# A nanobody against a Bacillales helix-turn-helix domain protein

Our target was a helix-turn-helix domain protein from Bacillales: MRVLIKLDKILNERDMSQHELSRLTGIRQPSVNEMCRNQTQRLPLDNLAKICEVLECDISDVLELKRD

The starting nanobody was: QVQLQESGGGLVQAGGSLRLSCAASERISDFYSMGWFRQGPGKEREFAAAINIKYGIIYYADSVKGRFTISRDNDKNTVYLQMNSLKPDDTAVYYCAAKRYPSGYYSKYEEAYDYWGQGTQVTVSS

A model of the two together, with the target as the first chain:
């Protein structure tokens, strides 16, 4: 099993740039980019909470447990 | 008890403009989001526009983007929908809605909203 980060999908659906999300959440642009590319090794819980608050979504919209 | 009252509806010719108002019984700064939904004849209610009060994020349905503008006046506890270049397809009852707290529901979805106005009729003739 692996965790998929769906942040890029949500941003596309909302017509929101990575830069705008970085500005609204306070998360550094490179970290936002790494999450969108599923290249991040860590996802701090505070960042996850801020993303969900700004994007008006639940953790399950951002993260998906994939069966391999 | 939160009350929302829409006004500004009416009959207008195609190409015309109307401005809808939604007056809240409390400070709109106490809401997380406010929005406008509409229900045309024989149709399901659909999203038109919303404003996330906390973050200042504004959303529009594709069908109204560029023609409608949502705004607010905190001093009057009112959210506005300026509707320009109106088309017959814009004919609907327009509902104001408000959401006090963040939720797992996106502000474009009806399920996100806890409080609803009674609606105001907008009729656009050809």
């Amino acid at each position: 099993m692996r965790v998929l980060i769906k942040l890029d999908k949500i941003l596309n659906e909302r017509d929101m740039s990575q830069h705008e999300l970085s500005r609204l959440t306070g998360i550094r642009q490179p970290s936002v980019n790494e999450m969108c590319r599923n290249q991040t090794q860590r996802l701090p819980l505070d960042n996850l909470a801020k993303i969900c608050e700004v994007l008006e979504c639940d953790i399950s919209d951002v993260l998906e447990l994939k069966r391999d | 008890q939160v009350q929302l009252q829409e006004s500004g509806g009416g009959l207008v010719q195609a190409g015309g403009s109307l401005r809808l108002s939604c007056a809240a019984s409390e400070r709109i700064s106490d809401f997380y989001s406010m929005g406008w939904f509409r229900q045309g004849p024989g149709k399901e209610r659909e999203f038109a526009a919303a404003i996330n009060i906390k973050y200042g994020i504004i959303y529009y349905a594709d069908s109204v983007k560029g023609r409608f503008t949502i705004s607010r006046d905190n001093d009057k506890n009112t959210v506005y929908l300026q509707m320009n270049s109106l088309k017959p397809d814009d004919t609907a009852v327009y509902y104001c809605a408000a959401k006090r707290y963040p939720s797992g529901y996106y502000s474009k979805y009806e399920e996100a909203y806890d409080y609803w106005g009674q609606g105001t009729q907008v009729t656009v003739s050809s």

The target site comprised Glu13, Arg14, Leu24, Lys50, Glu53, Val54 and Asp61 in helices, and Met16, Glu56, Cys57 and Asp58 in loops. Nothing here was made or assayed; every structure and binding effect was computed.

Each mutant was built on the best design so far, the incumbent, and compared with it. Mutations always refer to the nanobody, numbered sequentially rather than by an antibody scheme.

## 1. Tyr55→Arg/Ser107→Pro

The starting nanobody had no reliable placement on the target, so these CDR2 and CDR3 residues had no known partners. The mutant ranked worse. It could not be placed either, leaving the decline unexplained.

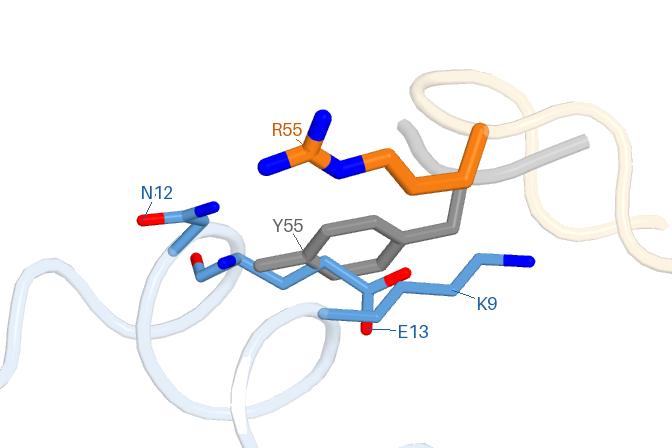
Tyr55→Arg near target Lys9, Asn12 and Glu13, with the old binder overlaid on the new pose (old side chain gray, new orange, target blue). Here and below, any dashes link polar atoms that lie close in one sampled model; the text goes by what most predictions agree on, which may be fewer bonds.

## 2. Tyr32→His/Lys54→Glu

Next came a smaller ring in CDR1 and a charge reversal in CDR2, again without known contacts. The pair was expected to hurt, and no dependable pose emerged.

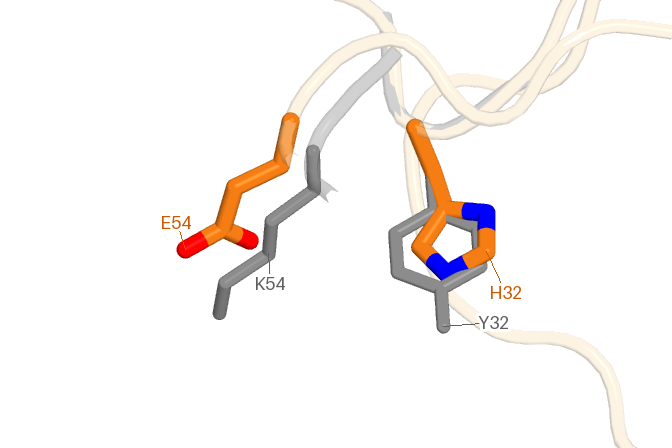
Tyr32→His/Lys54→Glu, old binder overlaid on the new pose, with no target residue close enough to draw.

## 3. Tyr59→His/Lys99→Arg/Ser107→Tyr

Tyr59 in CDR2 and the two CDR3 residues likewise had no assigned partners. This mutant was expected to be a weaker binder, its position still uncertain.

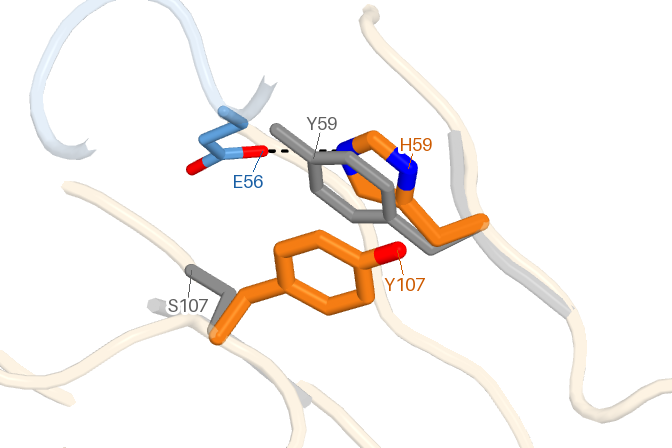
Tyr59→His/Ser107→Tyr near target Glu56, old binder overlaid on the new pose.

## 4. Tyr101→Arg/Lys108→Arg/Ala112→Val

These mutations added a positive charge to the unplaced CDR3. The result ranked worse, with no trustworthy contacts to say why.

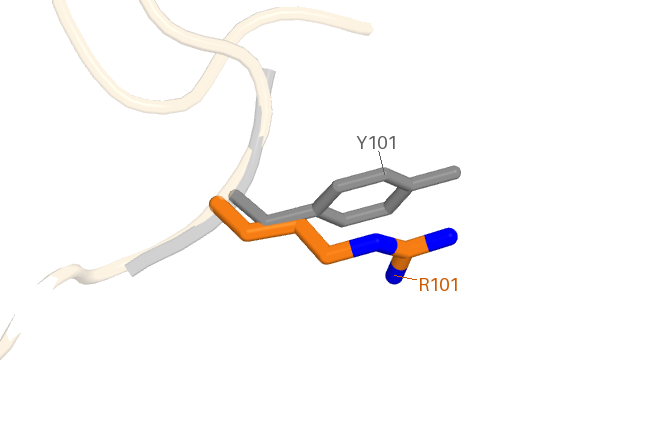
Tyr101→Arg, old binder overlaid on the new pose, with no target residue in range.

## 5. Ile57→Leu/Lys99→Arg/Tyr101→Glu

Here two conservative swaps, in CDR2 and CDR3, accompanied a new CDR3 acid, all without known partners. The mutant ranked about level with the start, which remained the incumbent, and its pose stayed unresolved.

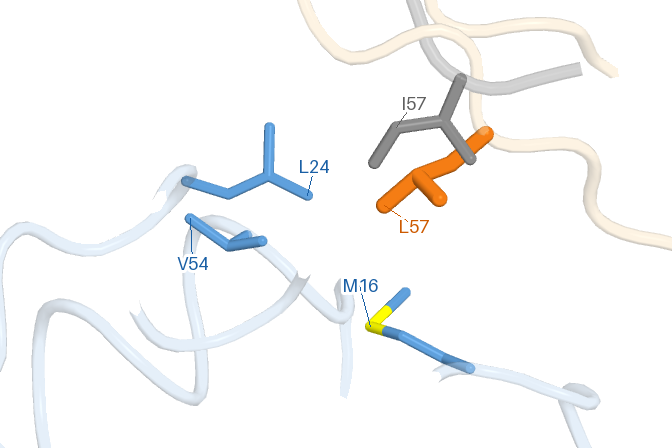
Ile57→Leu with target Met16, Leu24 and Val54.

## 6. Tyr59→Ile/Tyr106→Trp

Neither tyrosine, in CDR2 or CDR3, had established contacts. Replacing them was expected to help, and this mutant became the incumbent.

Now we had a credible pose. Ile59 rested against target Glu56, while Trp106 lay against target Glu53, Glu56 and Cys57 and hydrogen-bonded to Asp58. The broad indole may have supplied an anchor, though neither mutation was tried alone.

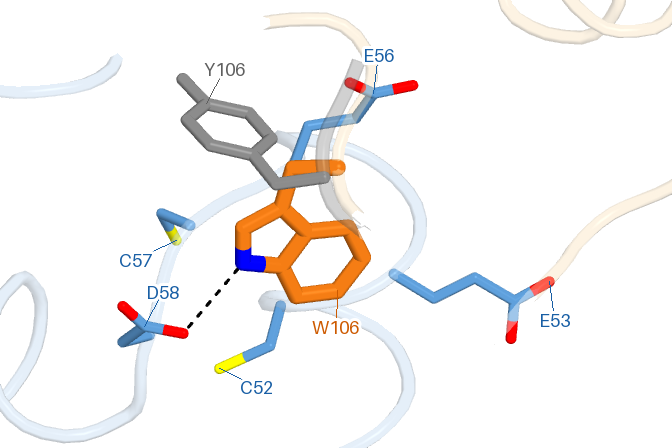
Tyr106→Trp with target Cys52, Glu53, Glu56, Cys57 and Asp58, old binder overlaid on the new pose.

## 7. Tyr32→Phe/Ile59→Tyr/Lys99→Arg

Tyr32 only grazed target Glu53 and Glu56, Ile59 leaned on Glu56, and Lys99 had no lasting contact. The mutant was expected to be a far stronger binder and took over as incumbent.

Phe32 packed against both glutamates, the restored Tyr59 against Glu56, and Arg99 formed a salt bridge with Glu56. The pose shifted: nanobody Lys54 paired with target Glu53, Pro102 met that same glutamate, and Ile57 reached target Leu24. Meanwhile, Trp106 left Glu53 and Cys57, and nanobody Asn52 stopped packing against Glu56.

Charge pairing plausibly contributed, but Lys99→Arg had brought no gain in two earlier combinations, so the credit stayed shared.

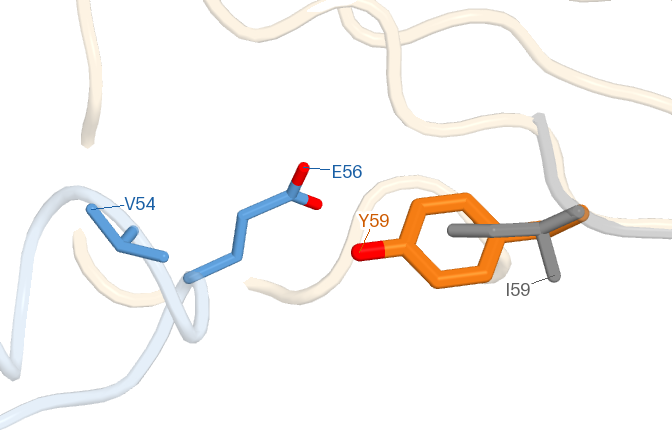
Ile59→Tyr with target Val54 and Glu56, old binder overlaid on the new pose.

## 8. Tyr55→Ile/Tyr105→Phe/Ser107→Ile

Tyr55 packed against target Glu53 and Val54 and hydrogen-bonded to Glu53. Tyr105 brushed Glu56, which Ser107 held through backbone and side-chain hydrogen bonds. This combination ranked far worse and had no reliable pose. Three hydroxyls had gone, two of them likely important for holding the glutamates.

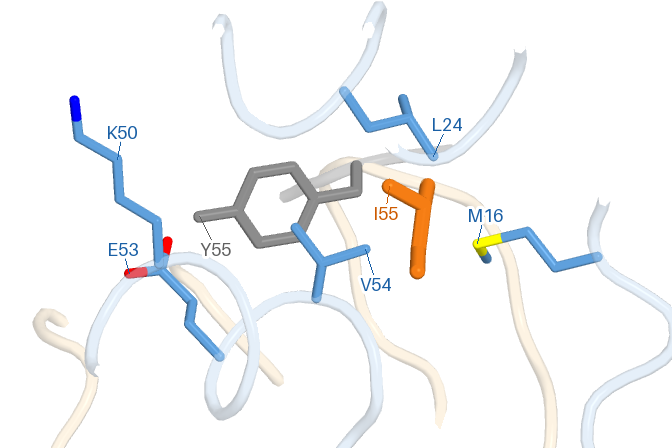
Tyr55→Ile with target Met16, Leu24, Lys50, Glu53 and Val54.

## 9. Pro102→Lys

Pro102, in CDR3, sat against target Glu53. Lysine was expected to hurt badly, and the nanobody could no longer be placed with confidence. Proline's rigid ring probably shaped the loop, which a flexible cation could not do, even beside an acid.

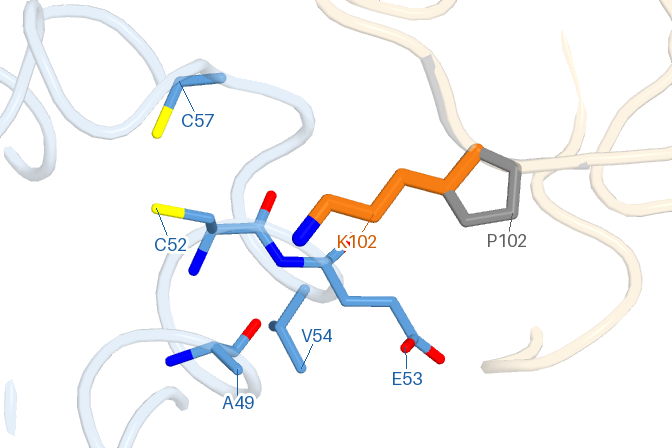
Pro102→Lys overlaid on the earlier pose, with target Ala49, Cys52, Glu53, Val54 and Cys57.

## 10. Tyr105→Lys

Tyr105 made only glancing contact with target Glu56. With lysine there, the mutant was expected to be a stronger binder, and it became the incumbent. Lys105 also just skimmed Glu56, so contacts did not explain the gain; longer-range attraction to this acidic patch was one possibility.

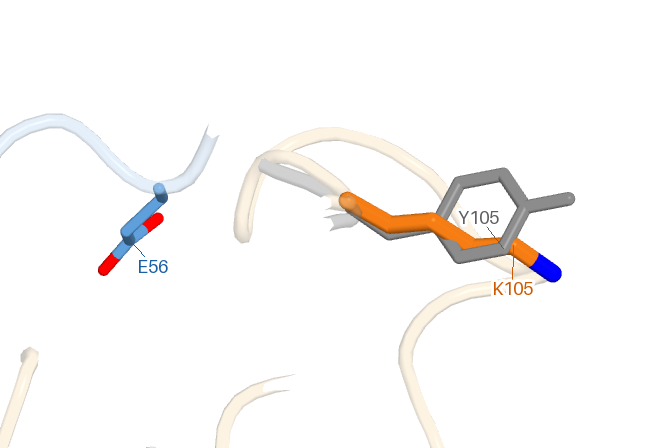
Tyr105→Lys beside target Glu56.

## 11. Ser107→Phe

Ser107 hydrogen-bonded to target Glu56 through backbone and side chain. Phenylalanine ranked much worse. It merely packed against Glu56, and Pro102 lost target Glu53. Apparently a bulky ring was no substitute for a small hydrogen-bond donor.

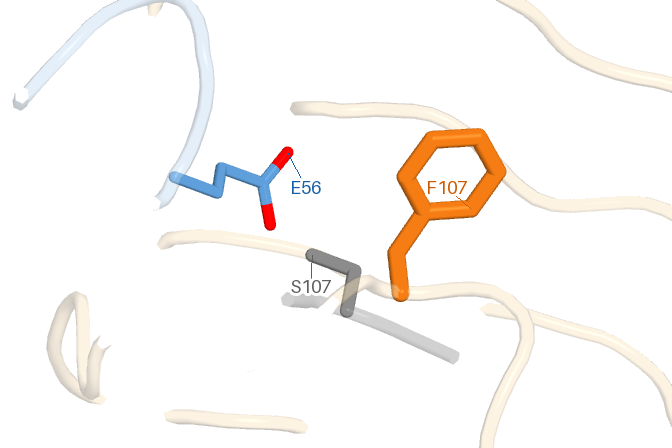
Ser107→Phe beside target Glu56.

## 12. Arg99→Asn/Gly104→His/Ser107→Tyr

Arg99 and Ser107 both held target Glu56, while Gly104 skirted Glu56, Cys57, Asp58 and Asp61. The mutant was expected to be a much weaker binder. No convincing pose survived, perhaps because two Glu56 partners changed just as the loop gained bulk.

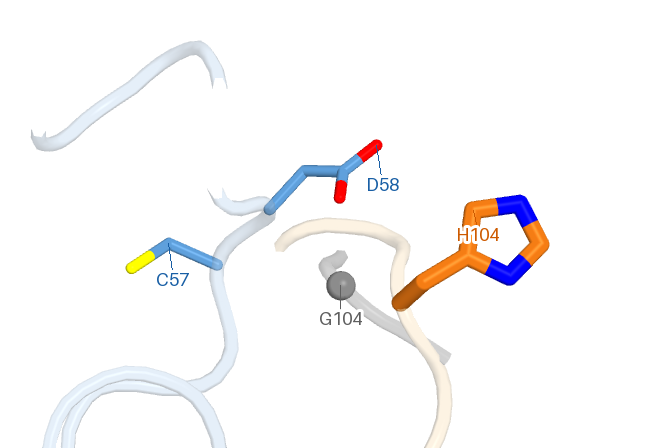
Gly104→His with target Cys57 and Asp58.

## 13. Asn52→Met/Ile57→Val/Pro102→Lys

In CDR2, Asn52 hydrogen-bonded to target Glu56 and Ile57 touched Leu24; in CDR3, Pro102 touched Glu53. Together, the mutations were expected to hurt greatly.

Met52 packed against target Val54 and Glu56 without the hydrogen bond, Val57 met Met16 instead of Leu24, and Lys102 still touched Glu53. Trp106 lost its backbone-to-backbone hydrogen bond with Glu56. Since Pro102→Lys had already ranked far worse alone, the other two could not be judged.

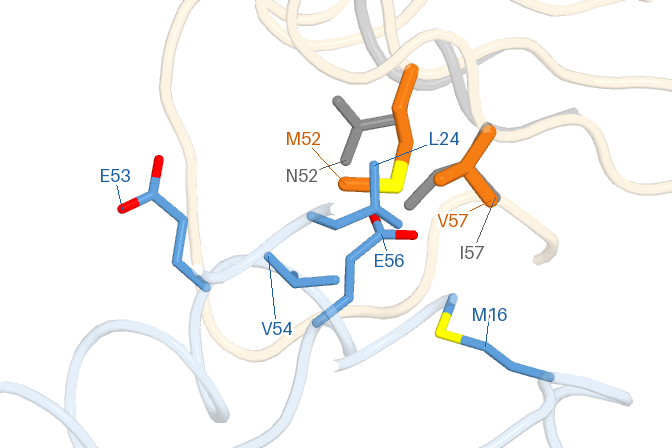
Asn52→Met/Ile57→Val with target Met16, Leu24, Glu53, Val54 and Glu56.

## 14. Phe32→Tyr/Gly104→Arg

Phe32 lay against target Glu53 and Glu56; Gly104 passed lightly by Cys57 and the neighboring acids. The pair ranked far worse.

Yet Tyr32 hydrogen-bonded to the target's Glu53 backbone and still touched Glu56, Arg104 formed a salt bridge with Asp58, and Ile57 gained Met16. Those contacts did not explain the decline. Burying a hydroxyl or losing glycine's backbone freedom may have cost more than they returned.

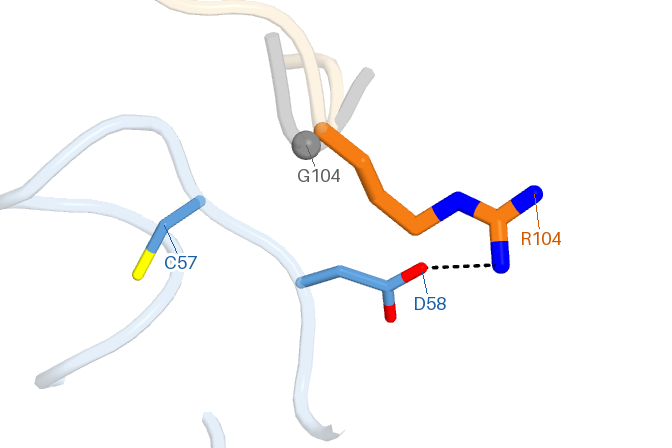
Gly104→Arg with target Cys57 and Asp58.

## 15. Tyr55→Val

In this incumbent, Tyr55 spanned target Leu24, Glu53 and Val54 and hydrogen-bonded to Glu53. With valine, we expected a far weaker binder.

Val55 kept Glu53 and Val54 but lost Leu24 and the hydrogen bond. Tyr59 gained a hydrogen bond to target Glu56, but the Lys54 salt bridge, Pro102 contact and Trp106 backbone bond all disappeared. Tyrosine's reach and hydroxyl seemed to steady the wider interface.

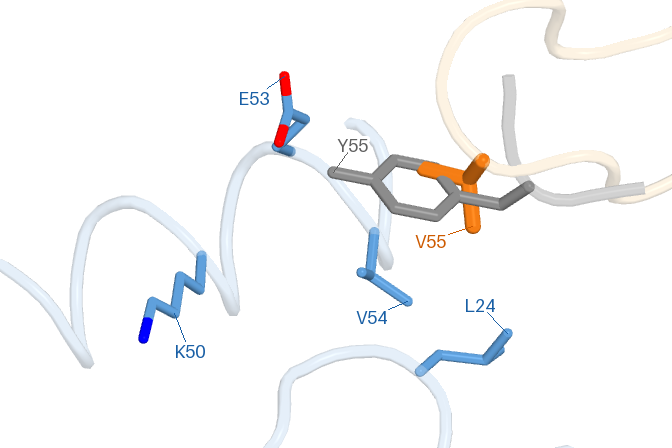
Tyr55→Val with target Leu24, Lys50, Glu53 and Val54.

## 16. Lys54→Arg/Tyr55→Gly

Both residues held target Glu53, Lys54 by a salt bridge, while Tyr55 also covered Leu24 and Val54. The mutant ranked far below the incumbent and lacked a dependable pose. Arginine preserved the charge, making the missing ring the likelier cause.

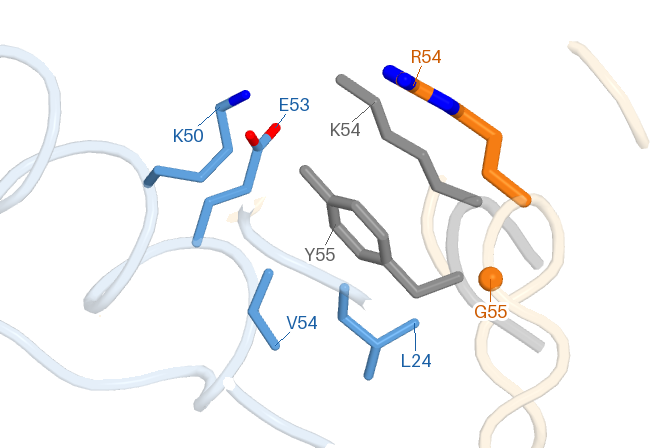
Lys54→Arg/Tyr55→Gly overlaid on the earlier pose, with target Leu24, Lys50, Glu53 and Val54.

## 17. Phe32→Pro/Arg99→Ser

Phe32 covered target Glu53 and Glu56, and Arg99 paired with Glu56. These mutations were expected to hurt.

Neither replacement kept a steady contact, and Pro102 and Trp106 lost their packing on Glu53 and Glu56, respectively. Nanobody Ser33 gained a hydrogen bond to Glu56 and Ile57 reached target Val54, perhaps cushioning the loss.

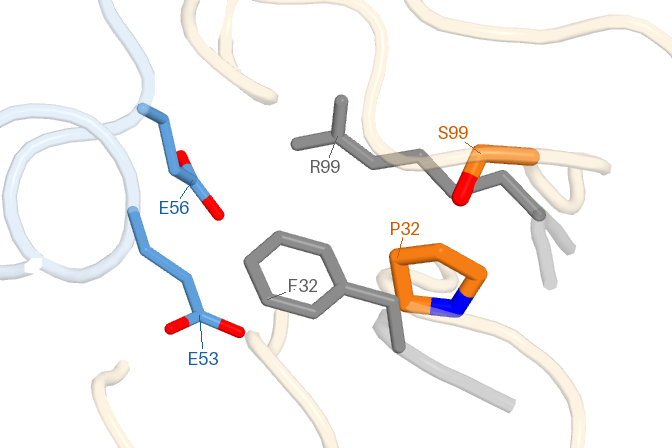
Phe32→Pro/Arg99→Ser with target Glu53 and Glu56.

## 18. Tyr55→Ser

Tyr55 linked target Leu24 and Val54 with its hydrogen-bond partner, Glu53. Serine was expected to hurt severely, and the pose became unreliable. A hydroxyl without the ring presumably could neither reach the acid nor cover the hydrophobic pair.

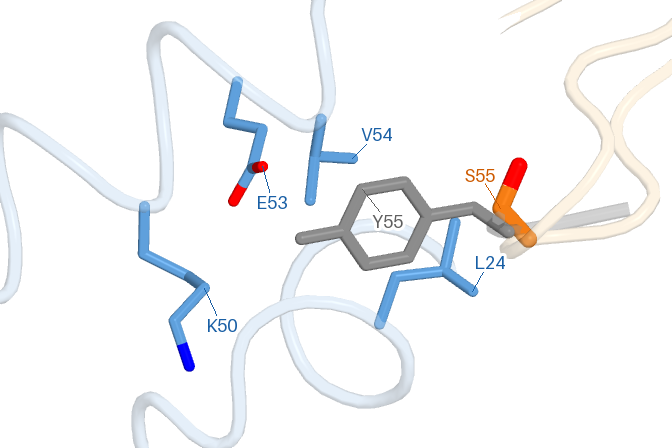
Tyr55→Ser overlaid on the earlier pose, with target Leu24, Lys50, Glu53 and Val54.

## What the predictions favored

The best design was mutant 10, carrying Tyr32→Phe/Lys99→Arg/Tyr105→Lys/Tyr106→Trp: QVQLQESGGGLVQAGGSLRLSCAASERISDFFSMGWFRQGPGKEREFAAAINIKYGIIYYADSVKGRFTISRDNDKNTVYLQMNSLKPDDTAVYYCAARRYPSGKWSKYEEAYDYWGQGTQVTVSS

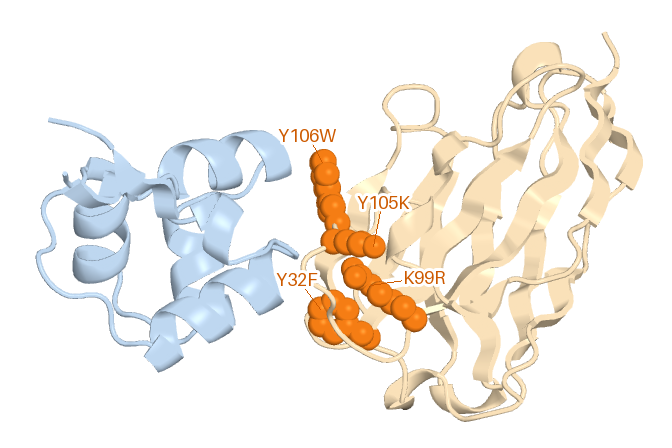
The final complex, target pale blue and nanobody pale orange, with side chains changed from the start as orange spheres.

It ranked far better than the start, with a confidently modelled interface centered on two target glutamates. At Glu56, the predictions favored a cation and hydrogen-bond donors: Arg99, Asn52, a small Ser107 and the Trp106 backbone. At Glu53, they favored the charge of Lys54, the hydroxyl of Tyr55 and a compact Pro102, with Phe32 packing across both acids.

Around that core, Tyr55 covered target Leu24 and Val54, Ile57 touched Leu24, and Tyr59 and Trp106 rested against target Arg14. Lysine suited the peripheral position 105.

Single mutations argued most clearly against shrinking Tyr55, putting lysine at 102 or placing a bulky hydrophobe at 107. Combined mutations also cautioned against enlarging Gly104 or dropping Phe32 and Arg99. Despite the acidic site, the predictions favored added positive charge only where it left the existing packing and hydrogen bonds intact.